# Antibody contacts with a bacterial DUF3343 protein

The target is a bacterial DUF3343 domain-containing protein.

Target sequence: MESNVLYLFKNTRAVILAQKSIIKLNLKCLIIPVPRTISSECGMCIETKKSNEELIDKTLDELGIYYHKK

Starting antibody Fv, numbered sequentially along each chain: VH: QVHLVQSGSELKKPGASVKVSCKASGYTSTIFIIKWVRQAPGQGLEWMGWIMPKYRISAYAQGFTGRFVFSLDTSVDTAFLEISSLKTEDTGIYYCATRIEVPDPDDPGKIKLSSVWGRGTLVTVSS VL: QSVLTQPPSASGTPGQSVNISCSGSSSNIGEIYVYWYQQLPGTAPKLLIYRNDERASGVPDRFSGSKSDTSASLAISGLRSEDEADYYCATYDFEQGTALFGGGTKLTVL

Computed backbone of the complex, before any changes:
């Protein structure tokens, strides 16, 4: 079973910016609520397949969008 | 170590084309992105865009989506910038650049970024 | 024409401190990391500061970066004659969908 990776951001605007960048790469991703096991605060994150991790990481790094992965 | 070696100066007439090369050497497997930057004489820096060699994906900055094409050789060790239908306004120095990770000399367990730039290629477009 | 506004010039004497500002907007500096580049005369640029305030490898600690709201600043303390160069801020603008350099600041050390 292929695992997924979660991308967490400082705010909802950053989630939207990251999603737009990922869509431009023709990659699929989901915006989901941040799991309670990660944060007690309400928020959204991006879930995607592990196979997309490198391209997304390098793209977000190039754009200068702050993120954490889980 | 990573090094970027650019092709030599070019003198062209308006309407011609030019192809600038940027050959990577050293630990080239660590190069994920090659960026292109233009600097007109006496002017500031302009991001032209970038190419990701592994994925062969390019992005062009605003103003560089027409006559400018980024490409790679079959080995992906050399990136190219091609400019078609040259105009005198294309005169300038064209740099290729990448970022690399290096150990922090004050804390070897931590990683810092550094940049690697080619020396630039002067393209002169004159009638 | 630059979306990122820098003073065209700055100056100081050896040993002084200088700040170089970079004014942007909520579509760039307000949400995106800021980078600073140094270009010595006749040479290619090099990265000085990344992710707002991290010094690139080999950059002395007298160089520092900061940002507040939609503006960023590069500070150079203990100014030396070899600091005479052009300095550029850079970031990504998500409304234009493009990376940007500021217009650049020519620093003169008198």
């Amino acid at each position: 079973m292929e695992s997924n990776v979660l991308y967490l951001f400082k705010n909802t605007r950053a989630v939207i910016l990251a999603q737009k960048s990922i869509i431009k790469l023709n990659l699929k991703c989901l915006i989901i609520p941040v799991p309670r096991t990660i944060s007690s605060e309400c928020g959204m994150c991006i879930e995607t397949k592990k196979s997309n991790e490198e391209l997304i990481d390098k793209t977000l790094d190039e754009l200068g969008i702050y993120y954490h992965k889980k | 170590q990573v090094h970027l070696v650019q092709s030599g100066s070019e003198l062209k007439k308006p309407g011609a084309s030019v192809k600038v090369s940027c050959k990577a050497s050293g630990y080239t497997s660590t190069i994920f992105i090659i960026k292109w930057v233009r600097q007109a004489p006496g002017q500031g820096l302009e991001w032209m865009g970038w190419i990701m060699p592994k994925y062969r994906i390019s992005a062009y900055a605003q103003g560089f989506t027409g006559r400018f094409v980024f490409s790679l050789d079959t080995s992906v060790d050399t990136a190219f910038l091609e400019i078609s239908s040259l105009k005198t306004e294309d005169t300038g120095i064209y740099y290729c650049a990448t970022r690399i990770e290096v150990p922090d000399p004050d804390d070897p367990g931590k990683i810092k970024l550094s940049s690697v730039w080619g020396r630039g290629t002067l393209v002169t477009v004159s009638s | 024409q630059s979306v990122l506004t820098q003073p065209p010039s700055a100056s100081g004497t050896p040993g002084q401190s200088v700040n170089i500002s970079c004014s942007g907007s909520s579509s760039n500096i307000g949400e995106i990391y800021v980078y600073w580049y140094q270009q010595l005369p006749g040479t290619a640029p090099k990265l000085l500061i990344y992710r707002n305030d991290e010094r690139a490898s080999g950059v002395p600690d007298r160089f520092s970066g900061s940002k507040s709201d939609t503006s960023a600043s590069l500070a150079i303390s203990g100014l030396r004659s070899e600091d005479e160069a052009d300095y550029y801020c850079a970031t990504y603008d998500f409304e234009q969908g493009t990376a940007l350099f500021g217009g650049g600041t020519k620093l003169t050390v008198l």

Structures and changes in binding are computed rather than measured, and come from how a structure prediction model rates each variant's interface.

## CDR-L3 and the heavy-chain loops

The first mutant combines H:Arg99Ile in CDR-H3 with L:Tyr92Phe and L:Phe94Pro in CDR-L3, and ranks far lower than its parent, the starting design. In the parent, H:Arg99 forms a salt bridge with Glu62, L:Tyr92 touches Leu63, and L:Phe94 rests against Arg13 and Leu17 (unprefixed residues are the target's). The mutant cannot be placed reliably, so neither the missing charge nor the rigid proline can be singled out.

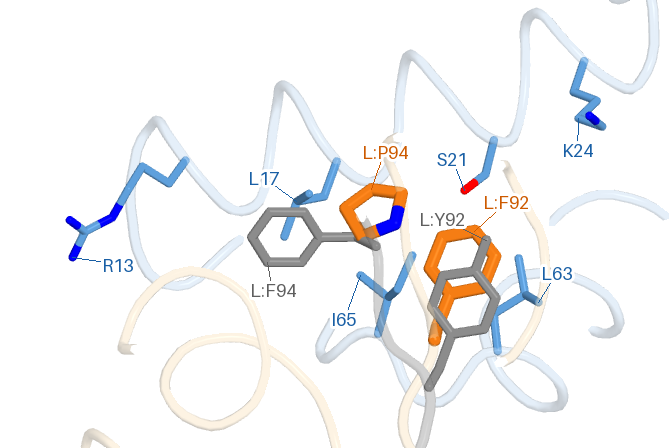
L:Tyr92Phe and L:Phe94Pro near Arg13, Leu17 and Leu63, with old side chains gray, new ones orange and target residues blue. These views use one predicted model apiece and draw its polar contacts as dashes; the text counts only contacts that most of the models share.

Combining H:Phe32Tyr (CDR-H1), H:Lys54Phe (CDR-H2) and L:Phe94Tyr gives a predicted loss, again without a dependable pose. In the parent, H:Phe32 lies against Glu54, Leu55 and Lys58, while H:Lys54 pairs with Glu54. Phenylalanine cannot make that salt bridge, which is one possible cause.

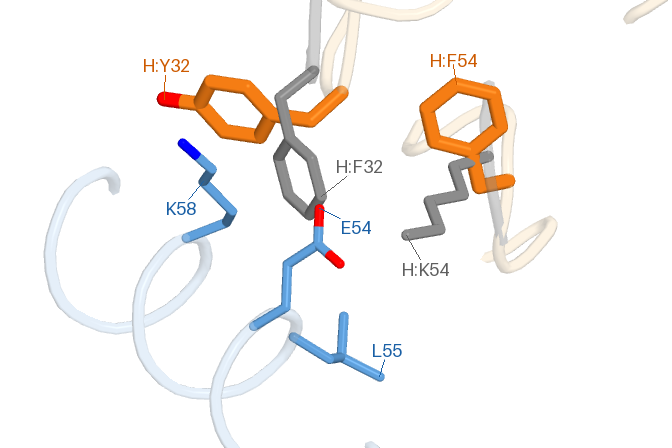
H:Phe32Tyr and H:Lys54Phe beside Glu54, Leu55 and Lys58.

L:Phe94Asp alone is predicted to bind more tightly and becomes the parent. Aspartate gives up the ring's contact with Arg13, keeps Leu17 and forms a salt bridge with Lys20. An acid plausibly suits this helix, where basic residues flank the leucine. CDR-L1 also gains contacts: L:Ser26 hydrogen-bonds to Arg13, L:Glu31 to Asn11, and L:Ile32 reaches Leu17.

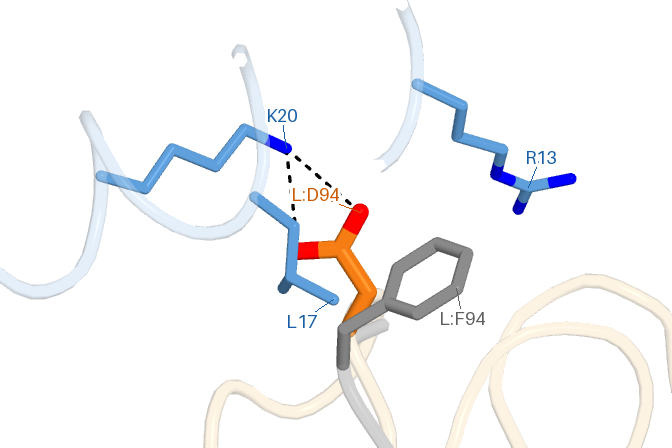
L:Phe94Asp with Arg13, Leu17 and Lys20.

## CDR-L1 and CDR-H2

L:Tyr33Arg, in CDR-L1, ranks lower and is set aside. Both residues make a main-chain hydrogen bond with Gly64 and lie against Gly64 and Tyr66 in a target loop. These unchanged contacts do not explain the loss.

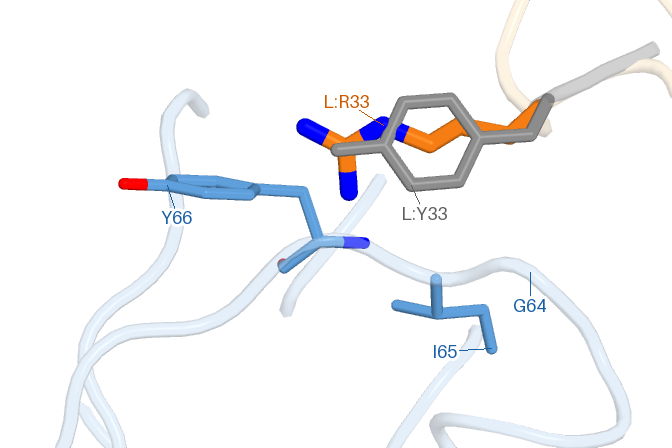
L:Tyr33Arg beside Gly64, Ile65 and Tyr66.

With H:Lys54Gln, the predicted loss is large. Lysine touches Glu54 and pairs with its charge, whereas neutral glutamine finds no lasting partner. Despite a few new contacts elsewhere, H:Met52, H:Tyr55 and H:Ile57 each lose one, suggesting that the salt bridge helps seat all of CDR-H2.

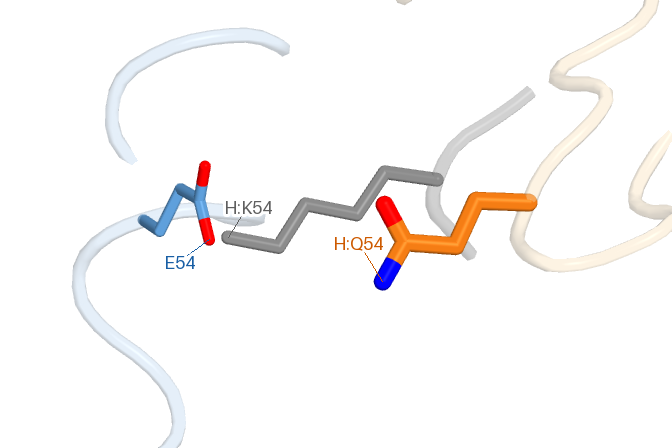
H:Lys54Gln near Glu54.

A mutant carrying H:Tyr55Ala, L:Tyr35Phe and L:Tyr92Leu ranks far lower. In the parent, H:Tyr55 hydrogen-bonds to Glu54 and covers Leu55, L:Tyr92 meets Leu17 and Leu63, and L:Tyr35 of CDR-L1 only grazes Asp61 and Gly64. Two rings and three hydroxyls disappear together, and no reliable complex emerges to show which matter.

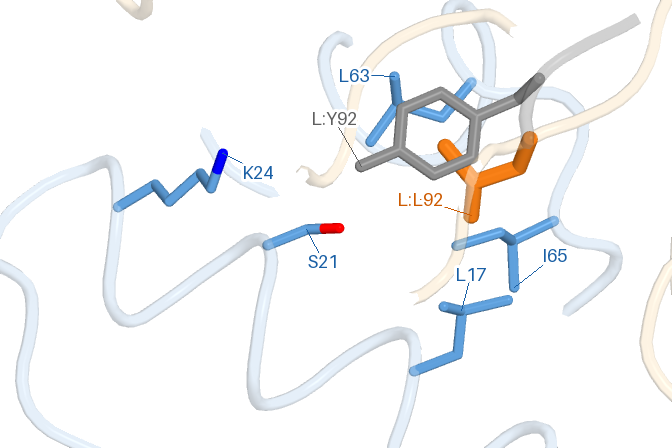
L:Tyr92Leu near Leu17, Leu63 and Ile65.

Together, H:Ile33Ser (CDR-H1), L:Ser26Thr and L:Ile32Asp are predicted to bind much more weakly. The original residues contact, respectively, Glu62, Arg13, and Leu17 with Gly64. Placing a charge against Leu17 may be costly, but the mutant's position is too uncertain to tell.

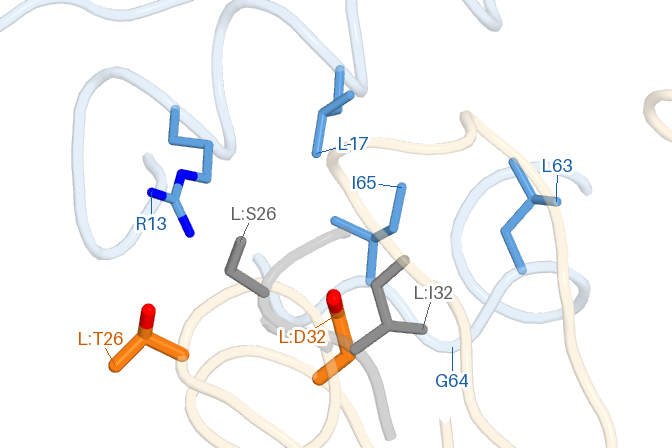
L:Ile32Asp and L:Ser26Thr near Arg13, Leu17 and Gly64.

H:Tyr55Phe with L:Ile32Tyr and L:Tyr35Phe brings a large predicted loss and no trustworthy pose. Phenylalanine lacks the hydroxyl that H:Tyr55 offers Glu54, and tyrosine may crowd the space L:Ile32 fills between Leu17 and Gly64. Neither effect is isolated.

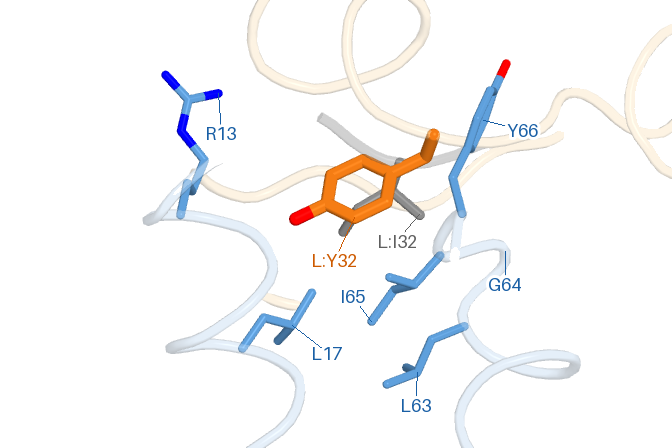
L:Ile32Tyr among Leu17, Leu63, Gly64 and Ile65.

The combination of H:Tyr55Arg, L:Tyr35His and L:Asp94Leu falls far below the parent. Leucine cannot keep the aspartate's salt bridge with Lys20, and arginine replaces a ring beside nonpolar Leu55. Whether it could pair with Glu54 instead is unclear, since the model settles on no arrangement.

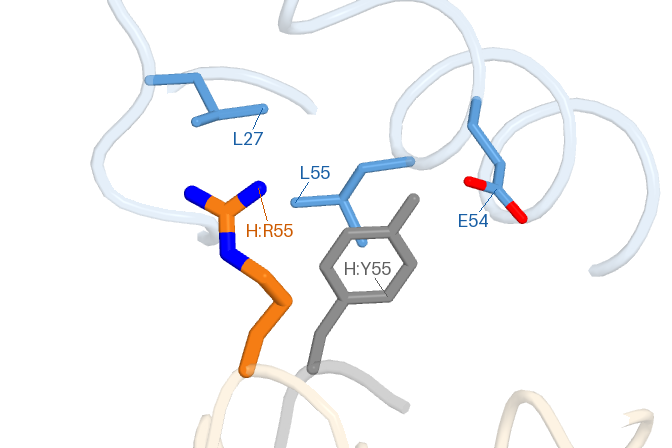
H:Tyr55Arg near Glu54 and Leu55.

For H:Tyr55Met, L:Ser27His and L:Tyr33Asn, the prediction is much weaker binding. Methionine retains Leu55 but loses Glu54, and CDR-H2 sheds further contacts. In CDR-L1, histidine only brushes Arg13, as serine did, while asparagine keeps the Gly64 and Tyr66 contacts and adds a hydrogen bond to the Gly64 backbone. L:Tyr35 and L:Arg51 also engage Asp61, so extra polar contacts do not guarantee a predicted gain.

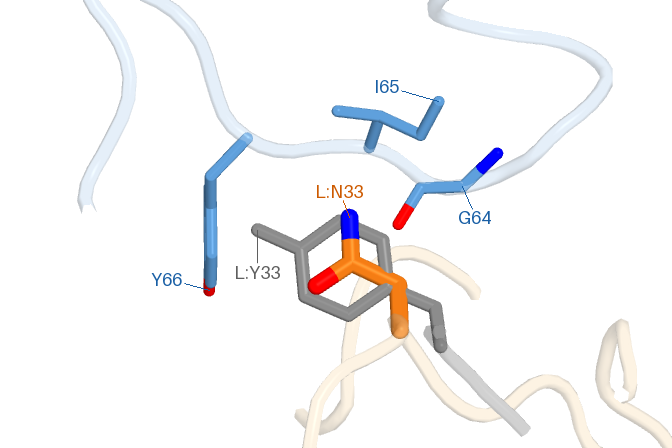
L:Tyr33Asn beside Gly64, Ile65 and Tyr66.

H:Tyr55Gly by itself ranks far lower. Without a side chain, the position loses both Glu54 and Leu55, and a new hydrogen bond from L:Tyr35 to the Asp61 backbone apparently cannot compensate. Glycine may also loosen the loop.

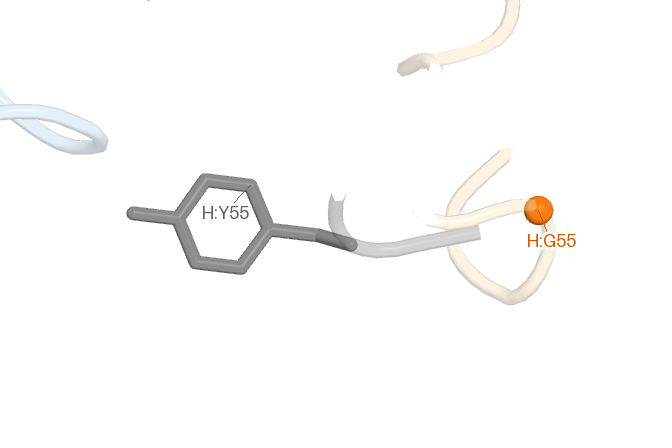
H:Tyr55Gly, with the old binder laid onto the new pose and no target residue close enough to be drawn.

## CDR-H1 and CDR-L1

H:Ile33Tyr yields a predicted gain and is carried forward. Isoleucine touches only Glu62, while the longer tyrosine also lies along Lys58 and hydrogen-bonds to its backbone. Reaching across a turn of this helix seems to outweigh the packing lost from H:Met52 to Lys58 and from H:Lys54 to Glu54.

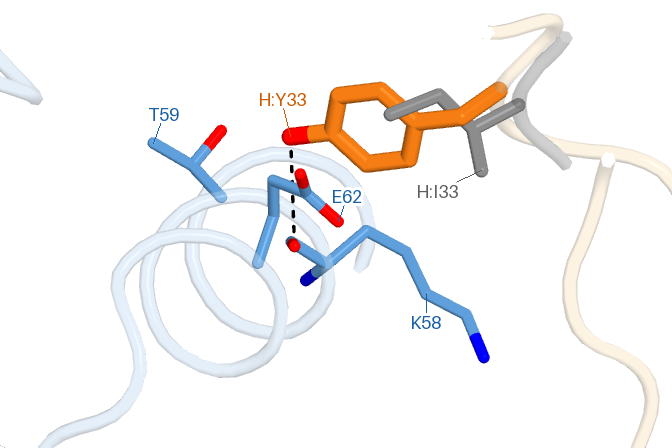
H:Ile33Tyr with Lys58, Thr59 and Glu62.

In this new parent, L:Tyr33Arg produces a large predicted loss. The tyrosine now touches Ile65 as well as Gly64 and Tyr66. Arginine preserves the main-chain bond but misses Ile65, and H:Tyr33 loses its packing with Lys58. A flat ring may fit this loop better than a flexible, charged chain.

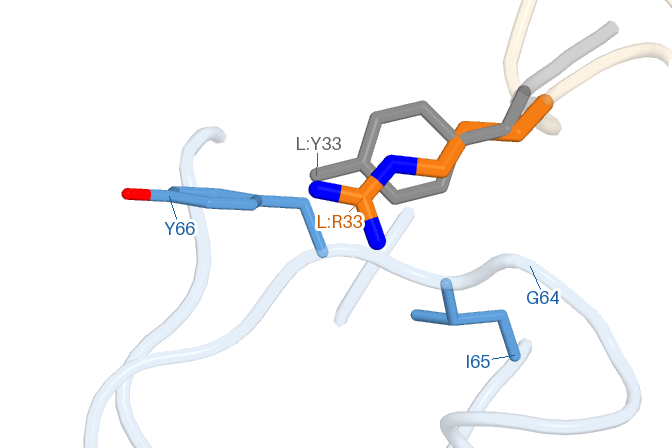
L:Tyr33Arg against Gly64, Ile65 and Tyr66.

The mutant with H:Phe32Tyr, L:Glu31Leu and L:Ile32Leu ranks higher and takes over as parent. The added hydroxyl of H:Tyr32 bonds to Glu54, while its ring keeps Glu54 and Lys58. L:Leu31 trades the Asn11 hydrogen bond for contact with Ala14, staying against Arg13, and L:Leu32 adds Ile65 to Leu17 and Gly64. L:Tyr35 settles onto Gly64, though H:Arg99 loses its salt bridge with Glu62. Both the new hydrogen bond and the wider nonpolar contact could contribute, and their shares cannot be separated.

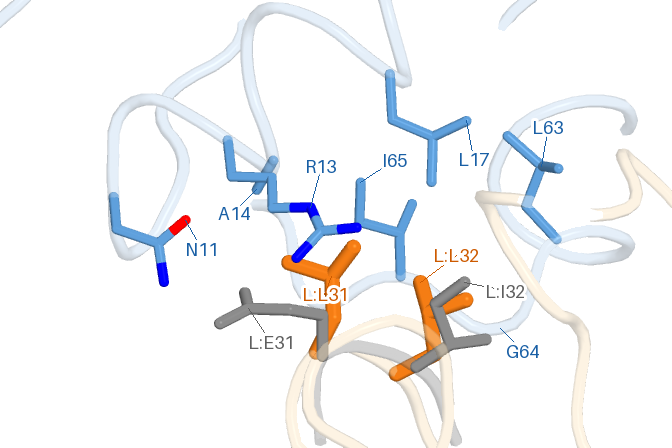
L:Ile32Leu and L:Glu31Leu near Arg13, Ala14, Leu17 and Ile65.

## Around Leu55 and the Gly64 loop

H:Tyr55Val leaves predicted binding essentially unchanged, so the parent stays. Valine gives up the Glu54 hydrogen bond but, unlike glycine, still touches Leu55. Neighbors rearrange: H:Tyr32 reaches Leu55, H:Tyr33 shifts from Lys58 to Thr59, and H:Met52 from Leu55 to Leu25. The hydroxyl at H:55 thus looks dispensable here, perhaps because H:Tyr32 now bonds to Glu54 in the parent.

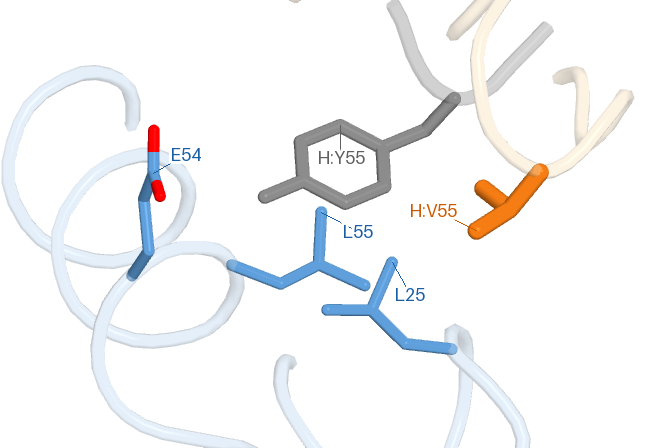
H:Tyr55Val near Leu25, Glu54 and Leu55.

L:Leu32Glu is predicted to bind far more weakly, with no reliable placement. Leucine sits among Leu17, Gly64 and Ile65, none of which offers a countercharge. The likely cost is stripping water from a carboxylate, which also fits the earlier mutant containing aspartate here.

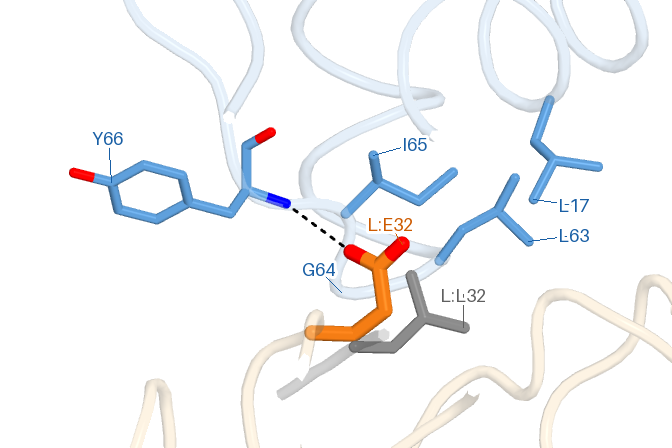
L:Leu32Glu among Leu17, Gly64 and Ile65.

H:Tyr32Leu, L:Tyr33Phe and L:Tyr35Ser together rank lower and are not kept. Leucine holds Lys58 but loses Glu54, and serine no longer reaches Gly64. H:Tyr55 also loses its bond to Glu54, and H:Ile57 its contact with Leu55. Phenylalanine preserves the contacts of L:Tyr33, hinting that the loss arises at the other positions.

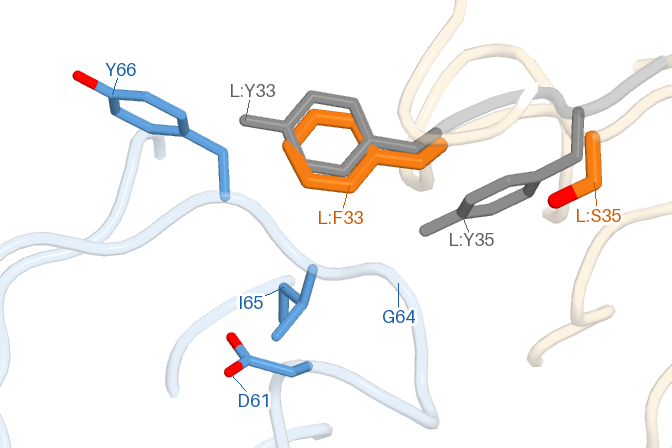
L:Tyr33Phe and L:Tyr35Ser near Asp61, Gly64, Ile65 and Tyr66.

L:Tyr33Ile results in a predicted loss, leaving the parent in place. The bond to Gly64 and the contact with Tyr66 survive, but Ile65 slips out of reach and L:Tyr35 leaves Gly64. H:Trp50 and L:Arg51 pick up Glu62 and Tyr66, apparently to little benefit. Hydrophobicity alone seems insufficient here, so the ring's shape probably matters.

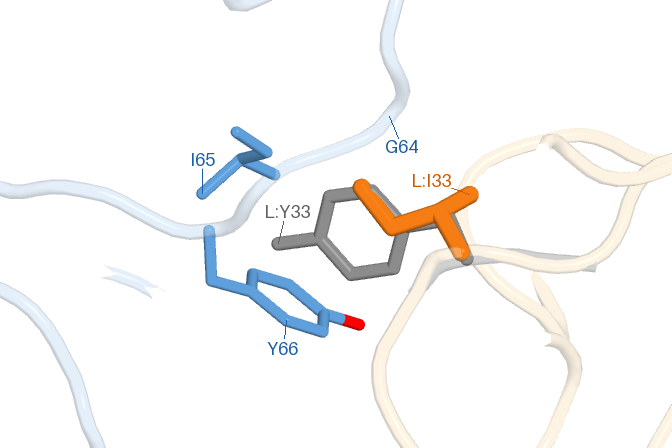
L:Tyr33Ile beside Gly64, Ile65 and Tyr66.

## What the target wants

The best design carries H:Phe32Tyr, H:Ile33Tyr, L:Glu31Leu, L:Ile32Leu and L:Phe94Asp. Its interface is confidently modelled, and it ranks far higher than the start.

Its sequence: VH: QVHLVQSGSELKKPGASVKVSCKASGYTSTIYYIKWVRQAPGQGLEWMGWIMPKYRISAYAQGFTGRFVFSLDTSVDTAFLEISSLKTEDTGIYYCATRIEVPDPDDPGKIKLSSVWGRGTLVTVSS VL: QSVLTQPPSASGTPGQSVNISCSGSSSNIGLLYVYWYQQLPGTAPKLLIYRNDERASGVPDRFSGSKSDTSASLAISGLRSEDEADYYCATYDDEQGTALFGGGTKLTVL

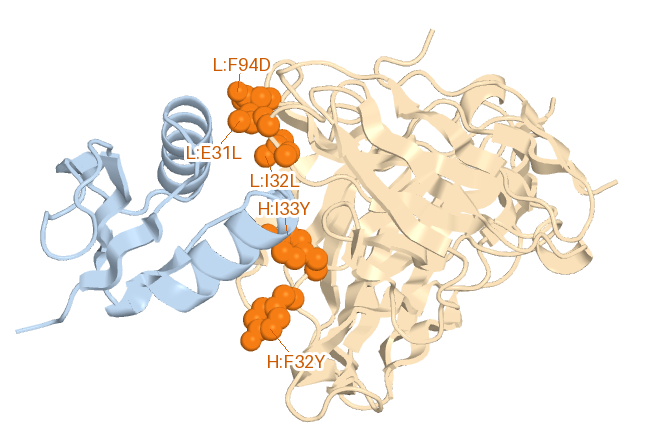
The whole final complex, with the target pale blue, the binder pale orange and side chains that differ from the start as orange spheres.

Along the helix from Glu54 to Glu62, the predictions favor positive charges and tyrosines: H:Lys54 pairs with Glu54, H:Lys35 (never varied) pairs with Glu62, and tyrosines at H:32 and H:33 combine packing with hydrogen bonds. H:55 appears to need a side chain that covers Leu55, whether tyrosine or, in the best design, valine.

On the light chain, they favor aspartate at L:94, which in the best design pairs with both Arg13 and Lys20. Leucines at L:31 and L:32, introduced together with H:Tyr32, cover the patch formed by Ala14, Leu17 and Ile65, with L:Tyr92 alongside. An aromatic ring at L:33 lies against the Gly64 loop while the main chain bonds to it.

The predictions argue against an acid at L:32, arginine or isoleucine at L:33, glycine at H:55, and removing the positive charge at H:54.